# Antibody edits against a Tn5 transposase dimerisation domain-containing protein

The target was a Tn5 transposase dimerisation domain-containing protein from Flavobacteriaceae.

Target (residues unprefixed): MEVVIKLFLMRFAYAEPELEISSKSCFTEEEEEFLEHQIEQLEGKTEKQKNPYKQKDLKRYVWVIARLGGWKGYESKRHPGITTLWIGLKYFKAAMEGWTISRNVSTR

Starting Fv (heavy chain H:, light chain L:, each numbered sequentially): VH: EVQLVQSGAEVKKPGSSVKVSCKASGYSSSLQVVHWVRQAPGQSLEWIGYIIASRGLTDYNQKFKNRATLTVDNPTNTAYMELSSLRSEDTAFYYCVNDKDGKQYWGQGTLVTVSS VL: DIQLTQSPSTLSASVGDRVTITCRASESTPDDDLNLLTWFQQKPGKAPKLLMYAEGFHQSGVPSRFSGSGSGTEFTLTISSLQPDDFATYYCQQLGGNDISFGQGTKVEVK

This is the structural model for those sequences.
Amino acid sequence: MEVVIKLFLMRFAYAEPELEISSKSCFTEEEEEFLEHQIEQLEGKTEKQKNPYKQKDLKRYVWVIARLGGWKGYESKRHPGITTLWIGLKYFKAAMEGWTISRNVSTR
Amino acid sequence: EVQLVQSGAEVKKPGSSVKVSCKASGYSSSLQVVHWVRQAPGQSLEWIGYIIASRGLTDYNQKFKNRATLTVDNPTNTAYMELSSLRSEDTAFYYCVNDKDGKQYWGQGTLVTVSS
Amino acid sequence: DIQLTQSPSTLSASVGDRVTITCRASESTPDDDLNLLTWFQQKPGKAPKLLMYAEGFHQSGVPSRFSGSGSGTEFTLTISSLQPDDFATYYCQQLGGNDISFGQGTKVEVK
Repeated sequence: MEVVIKLFLMRFAYAEPELEISSKSCFTEEEEEFLEHQIEQLEGKTEKQKNPYKQKDLKRYVWVIARLGGWKGYESKRHPGITTLWIGLKYFKAAMEGWTISRNVSTR
Repeated sequence: EVQLVQSGAEVKKPGSSVKVSCKASGYSSSLQVVHWVRQAPGQSLEWIGYIIASRGLTDYNQKFKNRATLTVDNPTNTAYMELSSLRSEDTAFYYCVNDKDGKQYWGQGTLVTVSS
Repeated sequence: DIQLTQSPSTLSASVGDRVTITCRASESTPDDDLNLLTWFQQKPGKAPKLLMYAEGFHQSGVPSRFSGSGSGTEFTLTISSLQPDDFATYYCQQLGGNDISFGQGTKVEVK
């Protein structure tokens, strides 16, 4: 139930760009912190290769989820599809678990 | 329009391997997420796995994870599915599916026949 | 391991009929397992075509007479008024955790 709602909201956020949907609708503060780190790793050097959305905008983090699912970003004329987002969420959940473990070790 | 062209039909003996290719052609076609699905004649669809072309990351149906290998050659926009230790039950049409930008593009299918 | 069972396996119907196809999962799909149900249509000699995801999702270009509903272990695809183009085999698919599976199919054929 909740995953289906997240997929809907993420796709809807791109379909309605004039509306700013809060990132809190889909992500916790800890998850947003990890996603900010992922943005740095996914961005290229040119402006069109950078994430164009501001913090707390859901679209900013949907960009990450979609890229994890294989979406091409700036080269695509289409919004990320539901299956792309589903795959992205699957890898995000695995990566989030690993990052949480790594943070606990590094704070020693 | 994106067109996926798969390699031709194959006849194999039990215990051998098969490698099916799937090439994206047409205008600006590139592979994004490539799924492989099979269908035995008159039977249901069966998912084998997928590969994320840009990352080389794969996920497999548990049934196939020890026998199937999915790869992509990005310069040629070609995906490959290799299935080893073939059995008669593996006789099926094998399809590649490029899941790109919210749309699914299907190959024409490749018949693999496994007979002793 | 989630197994999907469709019913009926074969359905005879006439143009204009309301058609309902059921897909039942062998176990409930937990919220944290990324479970997503999908419906496909396949005509003889053709590759399958994606119709819709879960309740409230459908692909662009899919006629409004197709609707989906359900939750937990039971899902339905309904065609409100069957058209000649709708005689085909329908499959449900579940994308879940470590398992992607298809139902065995429901053939909708002319009465």

All structures here were modeled, so every effect on binding is a prediction rather than a measurement.

## H:R55M + L:L34E + L:L36E

This mutant was predicted to bind far more weakly than the starting design. H:R55 in CDR-H2 had hydrogen-bonded to the L68 backbone. In CDR-L1, L:L34 had rested against V3, W86, L89, K90 and K93, and L:L36 against L7 and W86. No reliable complex emerged, but placing carboxylates on this largely hydrophobic surface was plausibly costly.

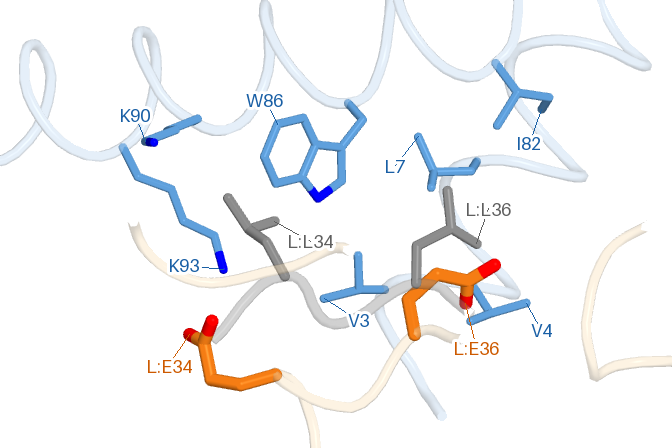
L:L34E + L:L36E overlaid on the earlier pose near V3, L7 and W86, with old side chains gray, new ones orange and target residues blue. Throughout, dashed lines are the polar contacts of just the one model drawn; the discussion ignores those that don't recur across predictions.

## H:Y50W

H:Y50W was predicted to boost binding and became the current lead. The CDR-H2 tyrosine had contacted I87 and Y91. Tryptophan kept both, reached W86 and K90, and hydrogen-bonded to Y91, suggesting that its larger ring covered this helix face better. Elsewhere, L:D33 gained a salt bridge with K93, while L:L34 lost touch with V3.

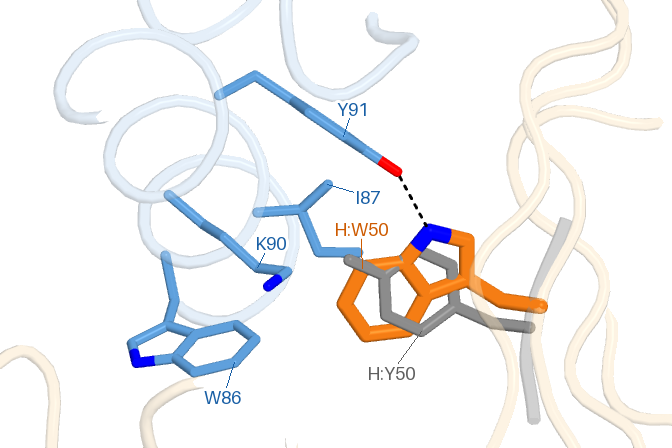
H:Y50W beside W86, I87, K90 and Y91.

## H:R55E + H:L57P + H:D101Y + L:F57I

Together, these edits were predicted to diminish binding sharply. They replaced side chains that had grazed L68 (H:R55), lain against Y91 (H:L57), hydrogen-bonded to S76 (H:D101) and covered V4 and F8 (L:F57). The mutant could not be placed reliably, and no single edit could be blamed.

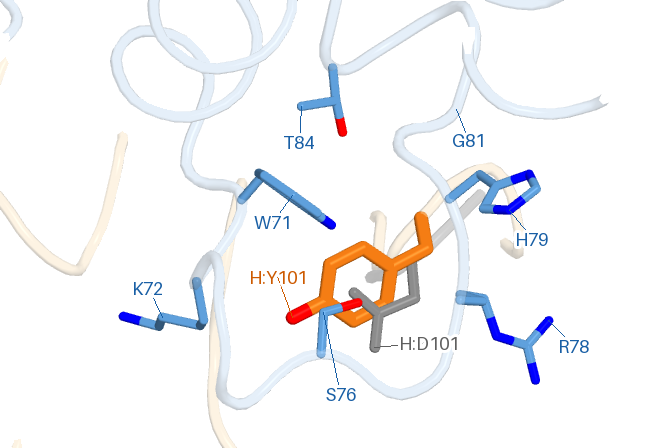
H:D101Y near W71, S76 and R78.

## H:R55I + H:D59E + L:L36D

A much weaker binder was expected from this combination, which gave no dependable structure. H:D59 had formed a salt bridge with K90, which a longer acid might not preserve. As in the first mutant, H:R55 was lost and an acid replaced the leucine facing L7 and W86, so those possible costs remained entangled.

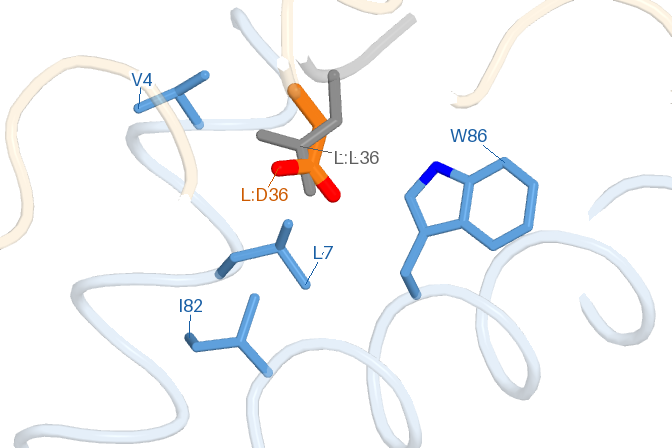
L:L36D overlaid on the earlier pose near L7, I82 and W86.

## H:Q32E + H:V33S + L:G97P

This mutant was predicted to bind more tightly, and all three edits entered the current lead. In CDR-H1, H:E32 stayed against G70 and W71 but traded a hydrogen bond to T84 for one to the K72 backbone. An acid may suit the neighborhood of that lysine. H:S33 only brushed I87, where valine had sat firmly, and L:P97 in CDR-L3 lost glycine's backbone bond to K90. H:D99 gained a hydrogen bond to T83, and H:K103 left the like-charged R78. No edit could be credited alone.

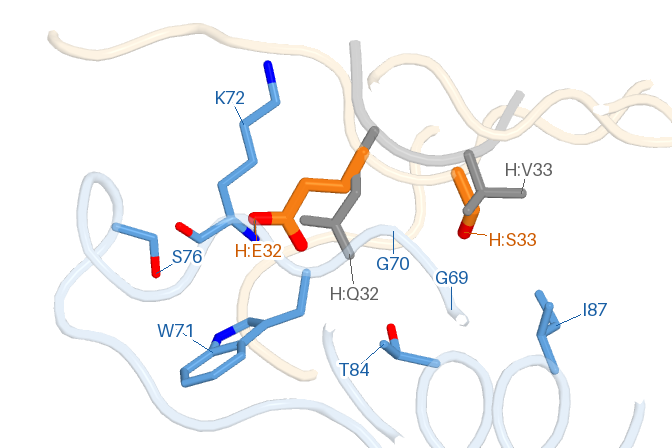
H:Q32E + H:V33S near G70, W71, K72 and I87.

## H:D99E

Predicted binding was essentially unchanged by H:D99E, which was not kept. The CDR-H3 aspartate had hydrogen-bonded to T83, whereas the longer glutamate bonded to both T83 and T84 and reached G81. Meanwhile, L:Y53 lost its bond to T83. New polar contacts must repay the cost of displacing water, which may explain why they brought no net gain.

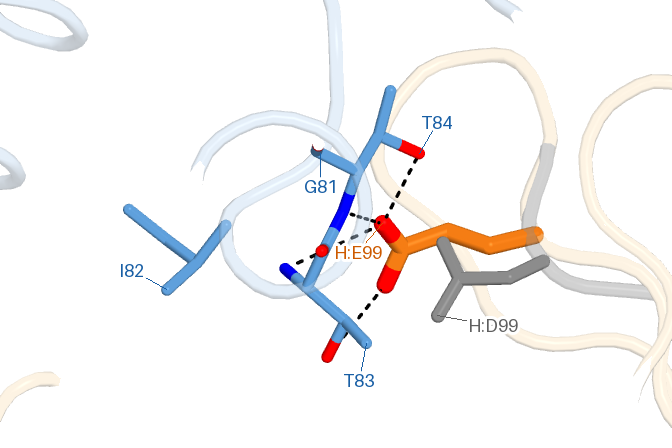
H:D99E beside G81, T83 and T84.

## H:L31Y + H:E32Y + H:D101Y

These tyrosines were predicted to diminish binding greatly, and the binding mode was unresolved. H:L31 and H:E32 had both hydrogen-bonded with K72, while H:D101 had met S76 and R78. Adjacent bulky rings may have disturbed the fit of CDR-H1, although the CDR-H3 edit could also have contributed.

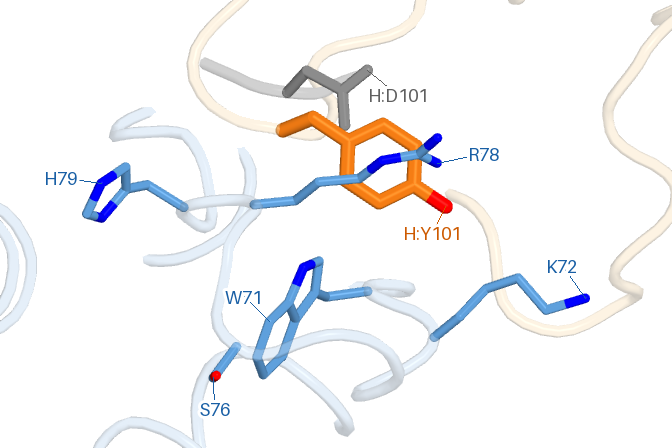
H:D101Y near K72, S76 and R78.

## H:E32Q + H:W50Y + H:R55Y

This mutant was expected to be a far weaker binder than the current lead. Restoring H:Q32 gave up G70 and K72. Restoring H:Y50 lost the close fit against W86, despite hydrogen bonds to K90 and Y91. H:Y55 bonded to the backbone of R67 instead of L68. The result was consistent with tryptophan's earlier advantage, without isolating it.

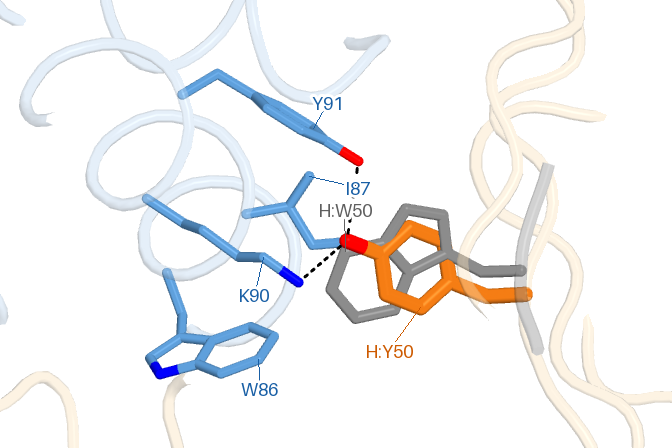
H:W50Y beside W86, I87, K90 and Y91.

## H:D101E

H:D101E was predicted to bind about as tightly as the current lead, and was set aside. Glutamate remained against R78 and formed a salt bridge with it, but lost aspartate's hydrogen bond to S76. The exchange was apparently even.

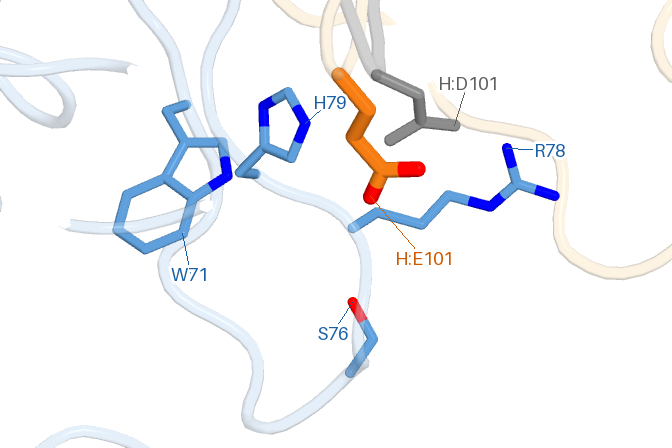
H:D101E near S76 and R78.

## H:H35F + H:T58V + L:L34M + L:L36F

Weaker binding was predicted for this set. H:F35 pressed against T83 and I87, which histidine had only skimmed, and H:V58 lost a faint contact with Y91. L:M34 reproduced leucine's contacts, while L:F36 added V4, F8 and I82. However, L:E55 came near the like-charged E2, and L:Y53 lost its bond to T83. The extra bulk may have shifted the interface unfavorably.

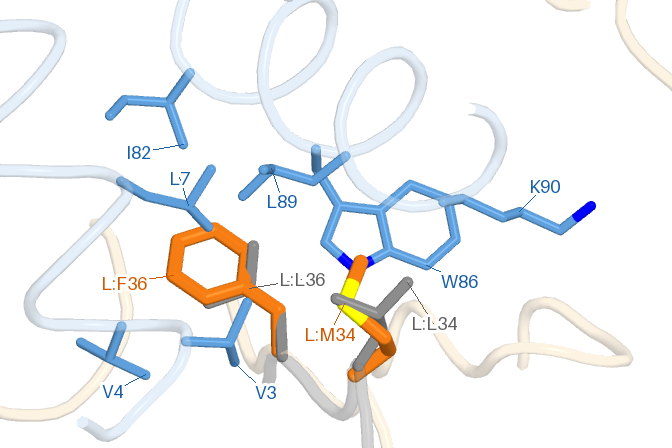
L:L34M + L:L36F among V3, V4, L7, I82 and W86.

## H:Q104Y

On its own, H:Q104Y was predicted to diminish binding severely. The CDR-H3 glutamine had scarcely reached T83, whereas tyrosine lay against it and formed a hydrogen bond. H:D99 moved from T83 to T84, and L:Y53 lost its T83 bond. The ring probably crowded an occupied site, though these contacts did not fully explain so large a drop.

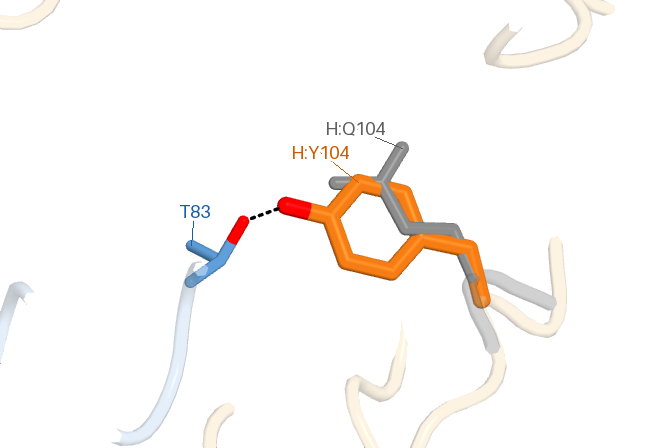
H:Q104Y beside T83.

## H:I52Y + H:L57A + L:Y53S

This mutant was predicted to bind much more weakly, and no trustworthy complex was obtained. H:I52 had fitted against G69 and Y91, with H:L57 also on Y91. The framework residue L:Y53 had covered I82 and hydrogen-bonded to T83. Tyrosine may have been too large beside G69, or serine too short to reach I82.

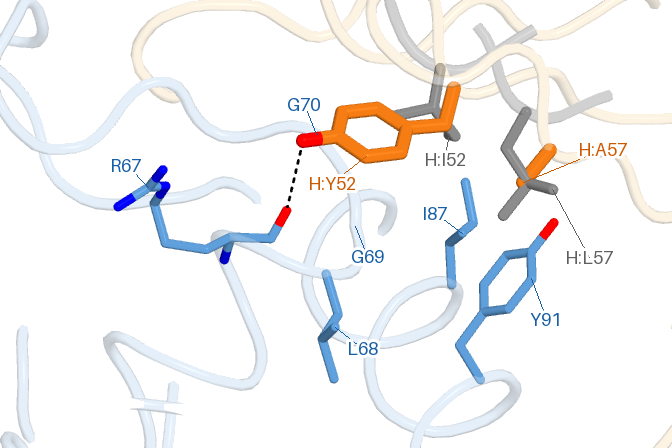
H:I52Y + H:L57A near G69, I87 and Y91.

## H:S30R + H:R55K + H:T58F + L:N35D

These edits were expected to yield a much weaker binder. H:S30, H:T58 and L:N35 had only grazed K72, Y91 and V3, respectively, while H:R55 had bonded to the L68 backbone. An arginine near K72 might be repelled, but without a reliable structure the cause remained open.

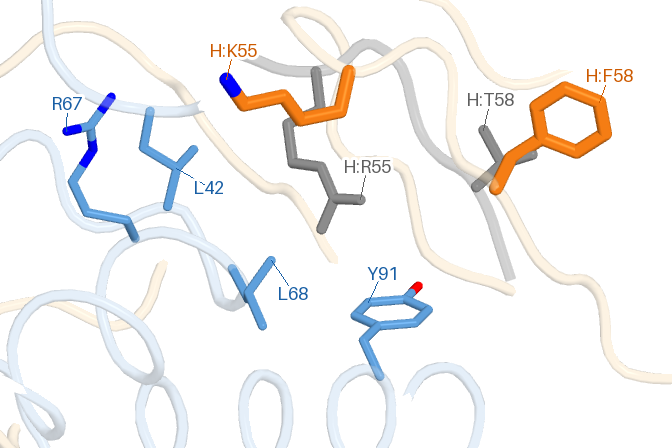
H:R55K + H:T58F overlaid on the earlier pose near R67, L68 and Y91.

## H:S28N + H:L57A + H:D101W + L:Y53W

This combination was predicted to boost binding and became the current lead. H:W101 lay against S76 and R78, giving up aspartate's hydrogen bond. An indole can stack on arginine, although both mutants carrying tyrosine here had fared badly alongside other edits. L:W53 preserved the I82 contact and T83 bond, H:A57 still reached Y91, and position H:28 remained without a stable contact. H:R55 settled against L68, while H:D99 lost its T83 bond. The gain could not be assigned to one edit, but H:L57A was evidently tolerable in this setting.

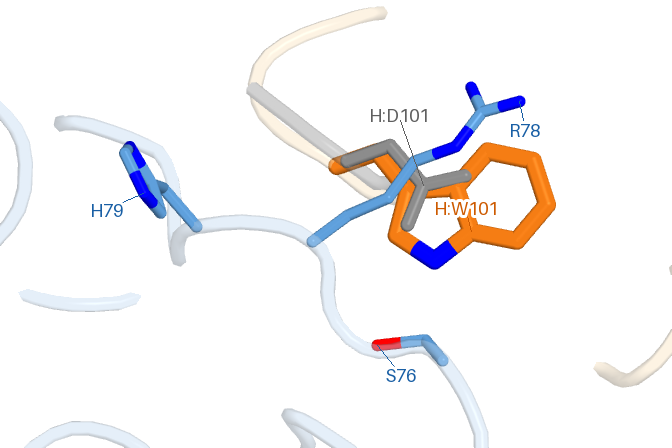
H:D101W beside S76, R78 and H79.

## L:G96L

L:G96L was predicted to diminish binding and was dropped. The CDR-L3 glycine had lightly touched W86 and K90, and leucine merely brushed W86. L:P97 gained contact with K90, while H:A57 lost Y91. These changes explained little, though the loop may have needed glycine's backbone freedom.

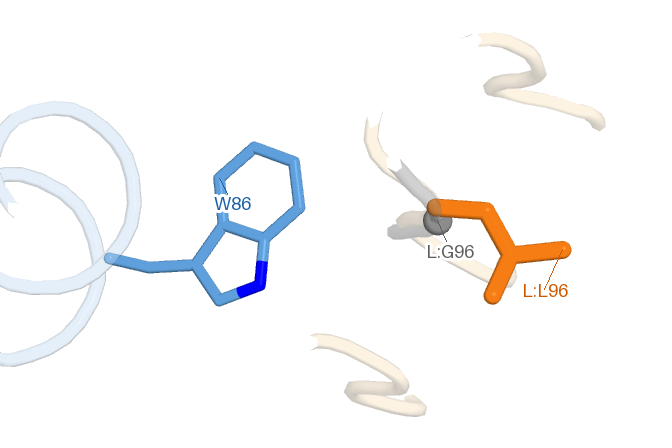
L:G96L beside W86.

## The final design

The best design carried H:S28N + H:Q32E + H:V33S + H:Y50W + H:L57A + H:D101W + L:Y53W + L:G97P. It was predicted to bind far more tightly than the start, with a confidently modeled interface.

Final Fv: VH: EVQLVQSGAEVKKPGSSVKVSCKASGYNSSLESVHWVRQAPGQSLEWIGWIIASRGATDYNQKFKNRATLTVDNPTNTAYMELSSLRSEDTAFYYCVNDKWGKQYWGQGTLVTVSS VL: DIQLTQSPSTLSASVGDRVTITCRASESTPDDDLNLLTWFQQKPGKAPKLLMWAEGFHQSGVPSRFSGSGSGTEFTLTISSLQPDDFATYYCQQLGPNDISFGQGTKVEVK

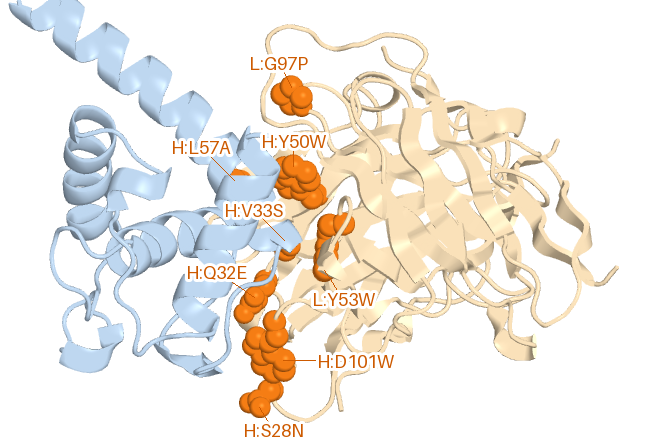
The final complex, with the target pale blue, the binder pale orange and side chains differing from the start shown as orange spheres.

## What this target wants

The predictions favored broad hydrophobic coverage of the helix bearing W86, I87, K90 and Y91. Tryptophan at H:50 was the only improvement shown by a single edit. Around it, the best design kept aliphatic residues at H:52, L:34, L:36 and L:95, phenylalanine at L:57 against V4 and F8, and aspartate at H:59 paired with K90.

Other preferences rested on combined edits: glutamate at H:32 beside K72, tryptophan at H:101 against R78, and an aromatic hydrogen-bond donor at L:53 for I82 and T83. Arginine at H:55 looked worth keeping, since every mutant replacing it fared far worse, though it was never changed alone.

The predictions argued against tyrosine at H:104 and leucine at L:96, and less directly against acids at L:34 and L:36. Lengthening the acids at H:99 or H:101 brought no predicted benefit, so new contacts were best judged alongside those they displaced.